Designing an antibody Fv against ThiS

An aspartate near the end of a helix sits in the middle of this site, with more acidic side chains around it and hydrophobic ones close by. The target is the thiamine biosynthesis protein ThiS from Methanobrevibacter arboriphilus, and the binder is an antibody Fv. All structures and outcomes here are predictions, with no affinity measurements behind them.

Target sequence: MSFTLIFENKKEDKELTEEICVQDVLNDLDVSIESTVVKKNGEIVEEEAIIKEGDEVQIIQIVYGG

Starting design: VH: QVQLVQSGAEVKKPGASVKVSCKASGYTFTNHNMNWVRQAPGQGLEWMGLIRPKYDTTNYAQKLQGRVTMTTDTSTSTAYMELRSLRSDDTAVYYCARSDILRILDYWGQGTLVTVSS VL: DIQMTQSPSSLSASVGDRVTITCKASQNIHYYLGWYQQKPGKAPKRLIYSASNLDSGVPSRFSGSGSGTEFTLTISNLQPEDFATYYCQQGYSSPLTFGQGTKLEIK

Here is the predicted structure of the unmutated complex.
């Protein structure tokens, strides 16, 4: 059981032993929801969104300023 | 079957450095974080830090900042932990341990005893 | 840093007993909680992840419960091979921290 994570222009398959949420992934990467946009299967989602087998989760860091 | 195999026991003098290796097999090395945990004789478990092989990033326990370096060699699926400026209270068994996405350590190496004595 | 406090620090029980070990977090860690068993001279072995999920190959007499700040590990029908030291560990925030351990001795 797995999902695809896209972060910092790298793609990886992440193991799932249970359903997890977007916040779990953010915690694992030590990034905050306030500094990111998260897309699940192309749709912007909140940190509570559930990740299921086969999902593609893209985490995009927001650069403020400049 | 996931396996983490560590380098052998070491005896060091105060002020020296030690580098412990942890060779991983049975999974895609870059898909999981590698943690280092130590246990002084008769004591509990102390998390030292982690490395994320995919991103080549680290988080160290504050008390060890400046003395510890964690690295990986992805071509050999091996993680390394180097501890410098050793003191007698660094005597411990050092474990590598893989973490799941919830950062609960799922597979552990057999441990490496490092003894620091004059 | 999140402190993890286990109670009791040690206990003795008989084969067949039911025992409960408690782990308390200094702040809300939701479900980011694991339980480990460690026998003398061996690496810790994970028993429970996500507060209540039994790891593969772990006997069903082990169970975990709780969320937030208070968690329990329960061992029913205690067996001779269950004497060991038990640790909880939080994964919610860095630094990852462990409870101080509970030594379970079989009478």
């Amino acid at each position: 059981m797995s999902f695809t994570l896209i972060f910092e222009n790298k793609k990886e398959d992440k193991e799932l032993t249970e359903e997890i949420c977007v916040q779990d992934v953010l915690n694992d990467l030590d990034v905050s929801i306030e500094s990111t946009v998260v897309k699940k299967n192309g749709e912007i989602v909140e940190e509570e969104a559930i990740i299921k087998e086969g999902d593609e989760v893209q985490i995009i860091q927001i650069v403020y300023g400049g | 079957q996931v396996q983490l195999v560590q380098s052998g026991a070491e005896v060091k003098k105060p002020g020296a450095s030690v580098k412990v290796s942890c060779k991983a097999s049975g999974y895609t090395f870059t898909n999981h974080n590698m943690n280092w945990v130590r246990q002084a004789p008769g004591q509990g478990l102390e998390w030292m830090g982690l490395i994320r092989p995919k991103y080549d990033t680290t988080n160290y326990a504050q008390k060890l900042q400046g003395r510890v370096t964690m690295t990986t060699d992805t071509s050999t699926s091996t993680a390394y932990m180097e501890l410098r400026s050793l003191r007698s209270d660094d005597t411990a068994v050092y474990y590598c341990a893989r973490s799941d996405i919830l950062r609960i350590l799922d597979y552990w190496g057999q441990g490496t005893l490092v003894t620091v004595s004059s | 840093d999140i402190q993890m406090t286990q109670s009791p620090s040690s206990l003795s029980a008989s084969v067949g007993d039911r025992v409960t070990i408690t782990c308390k977090a200094s702040q809300n860690i939701h479900y980011y909680l694991g339980w480990y068993q460690q026998k003398p001279g061996k690496a810790p072995k994970r028993l429970i992840y996500s507060a209540s999920n039994l790891d593969s190959g772990v006997p069903s007499r082990f169970s975990g419960s709780g969320s937030g700040t208070e968690f329990t590990l329960t061992i029913s029908n205690l067996q001779p091979e269950d004497f060991a030291t038990y640790y909880c560990q939080q994964g919610y925030s860095s630094p990852l921290t462990f409870g101080q351990g509970t030594k379970l001795e079989i009478k």

Numbering runs sequentially along each chain and follows no antibody scheme. Binder residues are marked VH or VL, and unmarked residues belong to the target. The central aspartate is D28, which accepts a hydrogen bond from VH N33 in the starting design. Each variant is made from the best design so far and compared with it.

What happens with VH I101Y? The isoleucine, in CDR-H3, rests against F3, I20, V25 and D28. The variant ranks worse than the starting design. It yields no reliable pose, so the idea that tyrosine is too bulky for this mostly hydrophobic patch is only an inference.

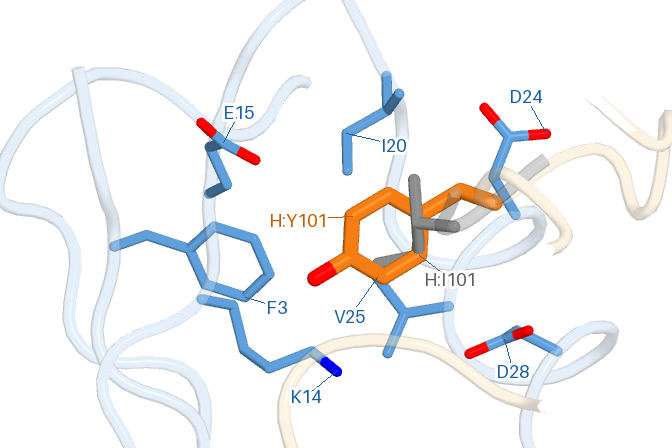
VH I101Y, with the old side chain in gray, the new one in orange and target residues, including F3, I20, V25 and D28, in blue. Throughout, dashed lines are the polar contacts of just the one model drawn; the text goes by what most predictions agree on, which may be fewer bonds.

How do VH D100E and VH R103H fare together? The aspartate only grazes D28, while the arginine lies against D28, hydrogen-bonds to the N27 backbone and forms a salt bridge with D30. The predicted effect is strongly negative, and the binder's placement becomes uncertain. A shorter, mostly neutral histidine probably cannot replace those contacts, though neither swap is tested alone.

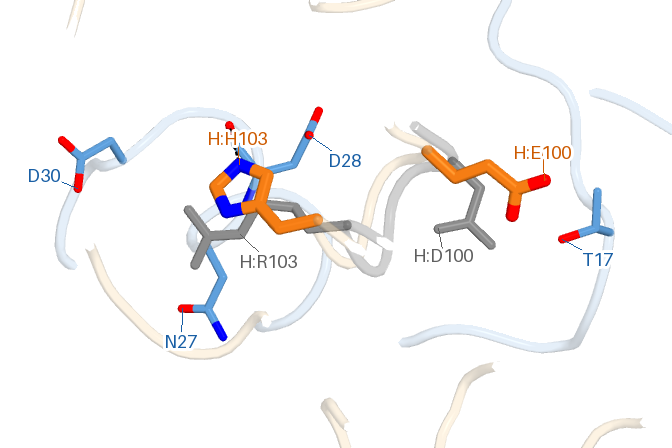
VH D100E and VH R103H with T17, N27, D28 and D30.

What about VH R52N with VH Y55W? In CDR-H2, the arginine hydrogen-bonds to the D28 backbone and pairs with D30, and the tyrosine touches F7, K10 and L29 while hydrogen-bonding to E12. This variant ranks far worse. No dependable structure emerges, and the lost charge, the larger ring or both could be responsible.

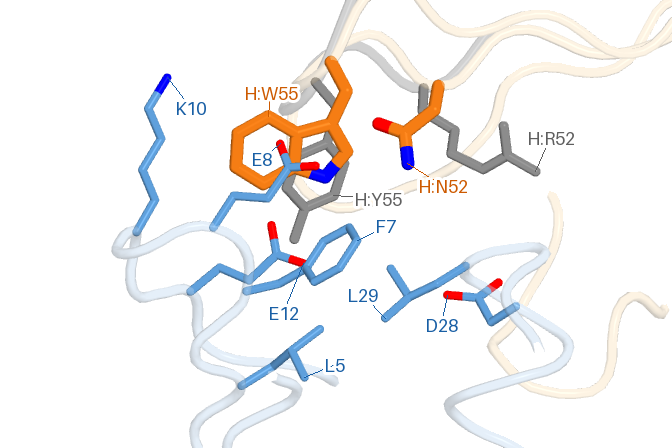
VH R52N and VH Y55W near F7, K10, E12, D28 and L29.

What comes of combining VH I101K and VH L102N? The isoleucine covers the patch around F3 and I20, and the leucine leans on D24. The pair is expected to hurt badly. The new contacts cannot be assigned with confidence, but making two adjacent hydrophobic residues polar plausibly removes much of this loop's packing.

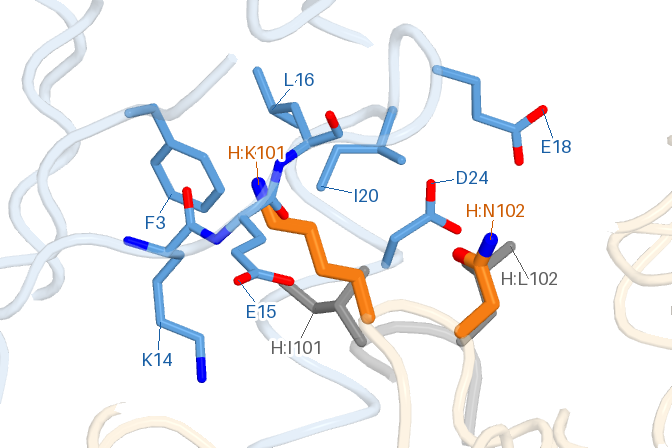
VH I101K and VH L102N laid onto the earlier design's pose, with F3, K14, E18, I20 and D24.

How does VL Y32L compare? This CDR-L1 tyrosine lies against D24 and hydrogen-bonds to both D24 and N27. The ranking is about the same, and the tyrosine stays. Leucine only brushes D24, and VL Y31 loses its hydrogen bond there, while VH L102 gains contact with I20. The extra packing may offset the lost polar contacts.

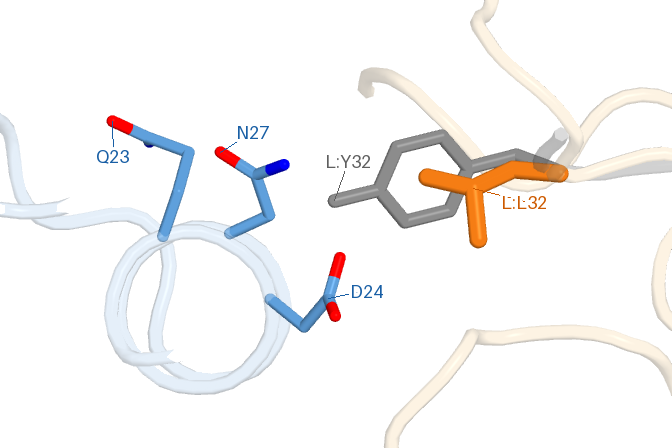
VL Y32L beside Q23, D24 and N27.

What does VH Y55K do? The tyrosine spans F7, K10 and L29 and hydrogen-bonds to E12. The variant is predicted to bind far more weakly, and its pose is unresolved. Lysine could in principle pair with E12, but it probably cannot replace the ring's broad surface, and it may be repelled by K10.

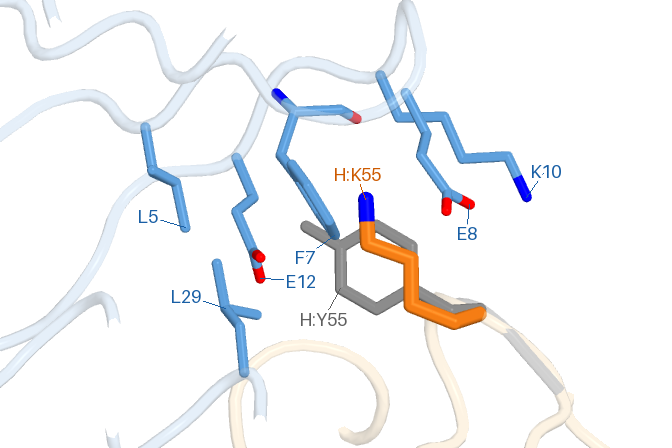
VH Y55K laid onto the earlier design's pose, with F7, K10, E12 and L29.

Where does VL Y31S leave the design? The tyrosine touches D24 and makes a hydrogen bond to it. The predicted effect is neutral, and the swap is not kept. Serine makes no lasting contact with the target, which suggests that the tyrosine adds little overall.

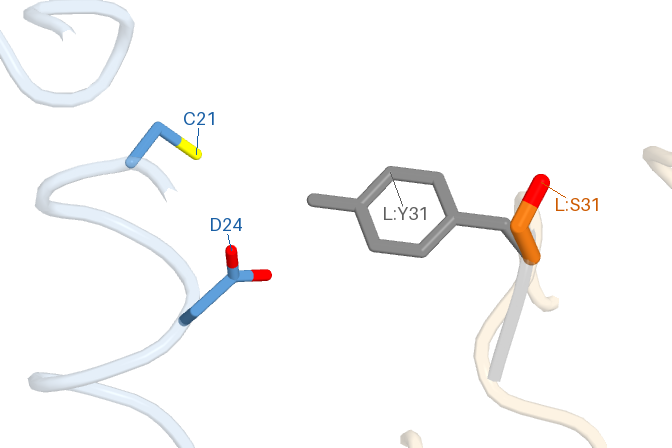
VL Y31S with C21 and D24.

What is the effect of VH R52S? The arginine engages the backbone of D28 and the carboxylate of D30. The modelled interface deteriorates sharply, leaving no trustworthy pose. This single swap points to a need for the arginine's reach, charge or both, and the same explanation fits the earlier variant carrying VH R52N.

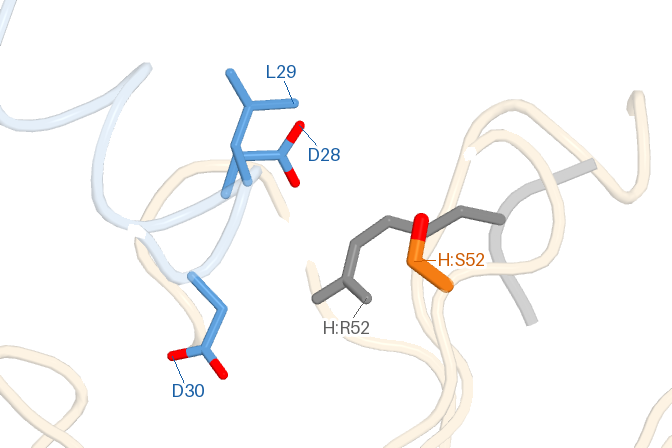
VH R52S next to D28, L29 and D30.

And VH I101L? The isoleucine contacts F3, I20, V25 and D28. The variant ranks about level, so the starting design remains the best design so far. Leucine keeps F3, I20 and D28 and trades V25 for K14. The patch seems to accept different branching when size and hydrophobicity are preserved.

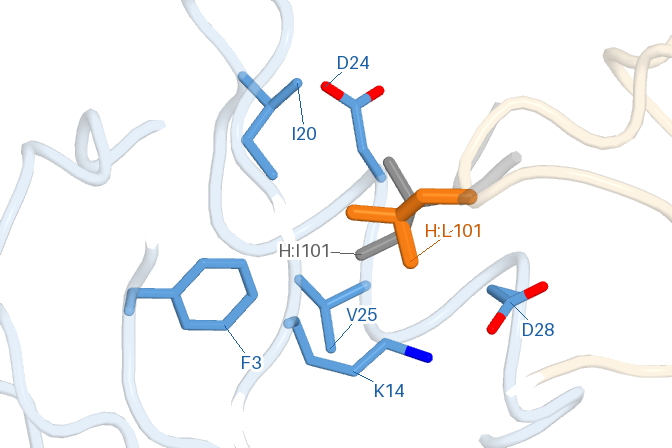
VL-independent view of VH I101L among F3, K14, I20, V25 and D28.

What follows from VL Y31K? The tyrosine's packing and hydrogen bond both involve D24 alone. The modelled interface improves, and this becomes the best design so far. Lysine forms salt bridges with E18 and D24 and a hydrogen bond to the E19 backbone. A long, positively charged side chain apparently suits this acidic cluster better than tyrosine or serine does.

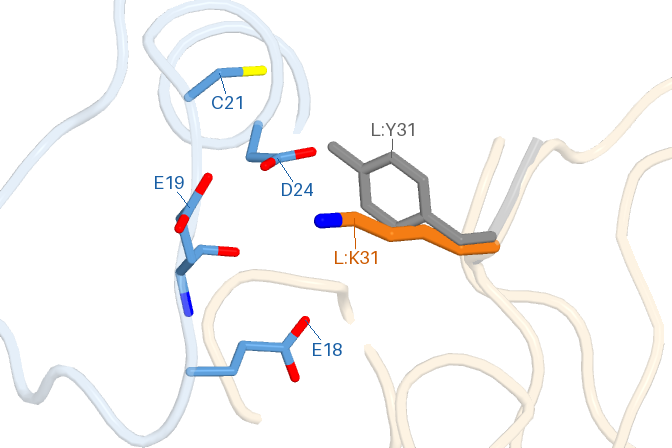
VL Y31K with E18, E19, C21 and D24.

How does VL K31N fare? The newly placed lysine links E18, E19 and D24. The variant ranks worse, so lysine is retained. Asparagine holds no steady contact with the target. Like serine, it probably lacks the length and charge to engage the cluster.

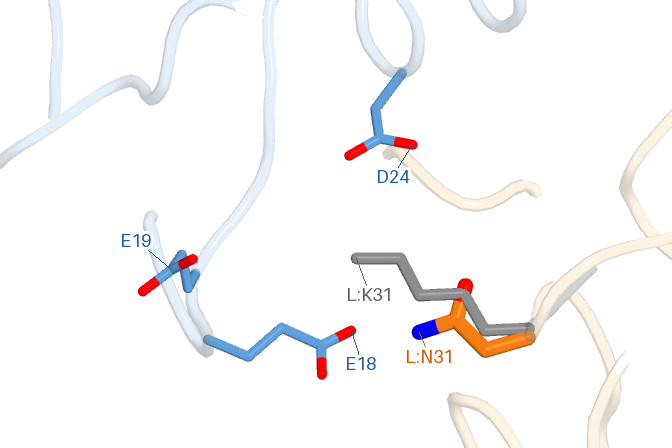
VL K31N with E18, E19 and D24.

What if VH Y55L is paired with VH L102N? The tyrosine now touches F7, E8, K10 and L29 and hydrogen-bonds to E12, while VH L102 rests on D24. The predicted effect is strongly negative, with no clear binding arrangement. Loss of the ring would fit the VH Y55K result, but VH L102N is never tested alone and may share the blame.

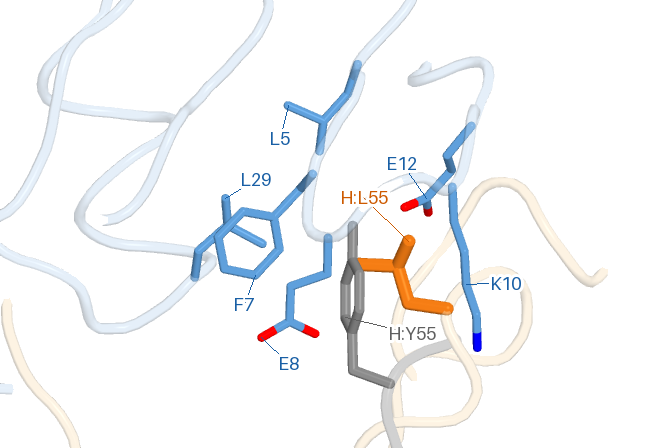
VH Y55L near F7, E8, K10, E12 and L29.

What does VH K54M change? This CDR-H2 lysine lies along K10 and E12, and its backbone hydrogen-bonds to K10. The variant is predicted to bind more tightly, and the swap is carried forward with VL Y31K. Methionine keeps the packing without the hydrogen bond. VH R103 gains contact with N27, although it and VH R52 both lose their salt bridges to D30. Removing a positive charge beside K10 may outweigh those losses.

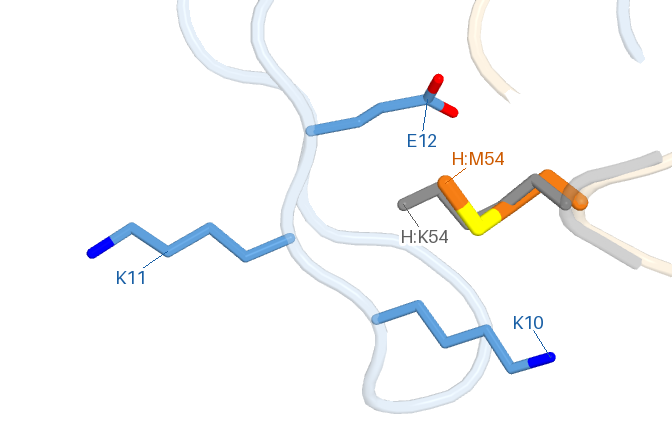
VH K54M alongside K10, K11 and E12.

How does VH I101Y behave in this updated design? The isoleucine still sits on F3, I20, V25 and D28. The swap is again expected to hurt. Tyrosine touches F3, K14, I20 and D28 and hydrogen-bonds to the E15 backbone. Elsewhere, VH N33 and VH N59 gain contacts, but VL K31 loses E18 and E19, VL S50 loses E18, and VH D100 comes close to the like-charged E18. The larger ring seems to fit only by disturbing its neighbors.

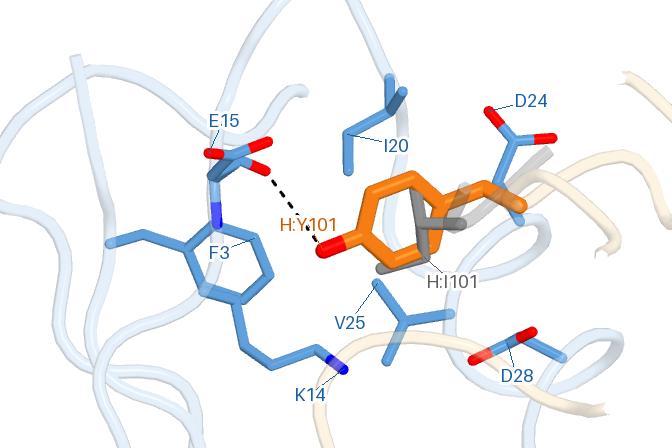
VH I101Y with F3, K14, E15, I20, V25 and D28.

What about VH I101D? The same isoleucine, packed against F3, I20, V25 and D28, gives way to an acid. The variant ranks far worse. Aspartate keeps only I20, and VL K31 loses its salt bridge to E18, even as VH R52 and VH R103 regain theirs to D30. A carboxylate is probably costly to bury on a hydrophobic patch surrounded by acids.

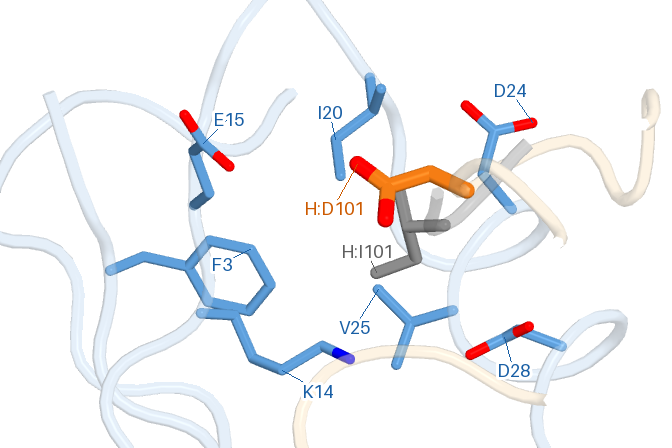
VH I101D among F3, I20, D24, V25 and D28.

How do VL N53S and VL Y92K work out together? The asparagine, in CDR-L2, now only skims E18, and the tyrosine, in CDR-L3, hardly reaches N27. The predicted effect is positive, and both swaps join the best design so far. The new residues touch the target just as lightly, but VH R52 and VH R103 recover their salt bridges with D30. Added positive charge may suit the acidic surface, though the local contacts do not explain the gain and neither swap can be credited alone.

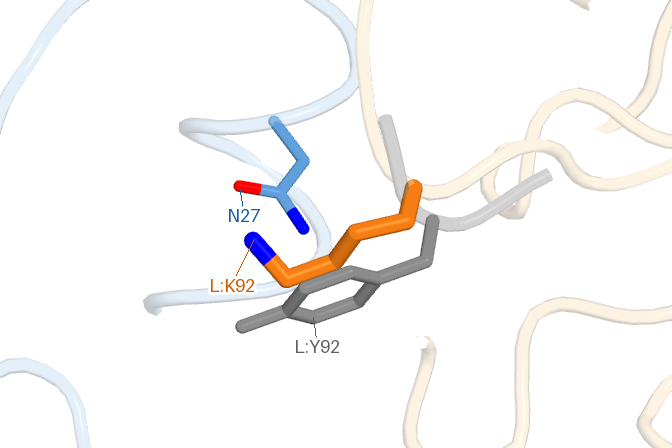
VL Y92K near N27.

What happens with VL S93W? This CDR-L3 serine has no stable contact with the target. The modelled interface deteriorates, and serine stays. Tryptophan makes no stable contact either. VH M54 gains a backbone hydrogen bond to K10, but both D30 salt bridges and the bond from VL K31 to E19 disappear. The effect is presumably indirect, perhaps through a shift in nearby loops.

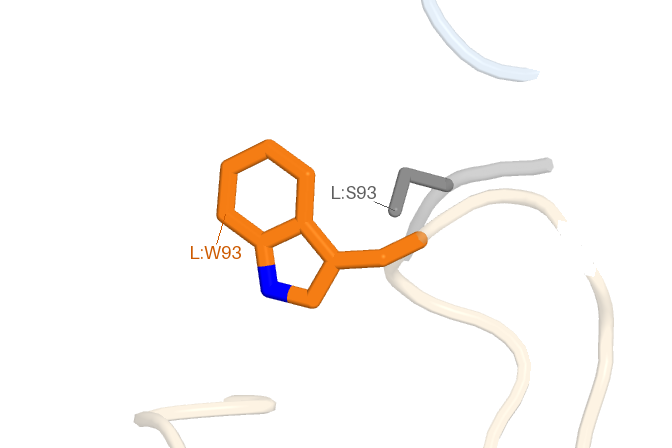
VL S93W, with no target residue close enough to be drawn.

The best design overall carries VH K54M, VL Y31K, VL N53S and VL Y92K. It ranks far better than the starting design, and its interface is predicted with moderate confidence.

Final design: VH: QVQLVQSGAEVKKPGASVKVSCKASGYTFTNHNMNWVRQAPGQGLEWMGLIRPMYDTTNYAQKLQGRVTMTTDTSTSTAYMELRSLRSDDTAVYYCARSDILRILDYWGQGTLVTVSS VL: DIQMTQSPSSLSASVGDRVTITCKASQNIHKYLGWYQQKPGKAPKRLIYSASSLDSGVPSRFSGSGSGTEFTLTISNLQPEDFATYYCQQGKSSPLTFGQGTKLEIK

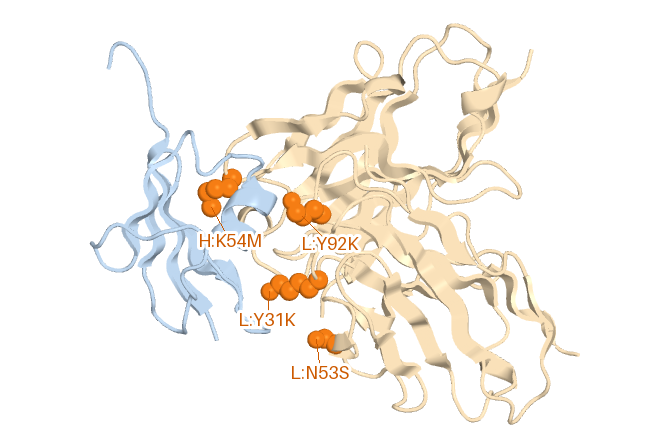
The whole final complex, with the target in pale blue, the binder in pale orange and the side chains that differ from the start as orange spheres.

What does this target want from a binder? The predictions favor a medium-sized aliphatic side chain at VH 101, either isoleucine or leucine, against F3, I20 and D28. They also favor tyrosine at VH 55, across F7, K10 and L29, and arginine at VH 52, reaching the D28 backbone and D30. VH L102 and VH R103 appear worth keeping, although that evidence comes only from paired swaps.

Around this core, the predictions favor matching the local charge, with lysine at VL 31 facing the acids near D24 and neutral methionine at VH 54 beside K10. Serine at VL 53 and lysine at VL 92 are favored as a pair, and VL 32 tolerates leucine in place of tyrosine.

They argue against charge or a bulky ring at VH 101, a short side chain at VH 52, loss of the tyrosine at VH 55, and tryptophan at VL 93. Salt bridges to D30 appear in both better and worse variants, and they are not predicted to make up for losing the hydrophobic packing at the center of the site.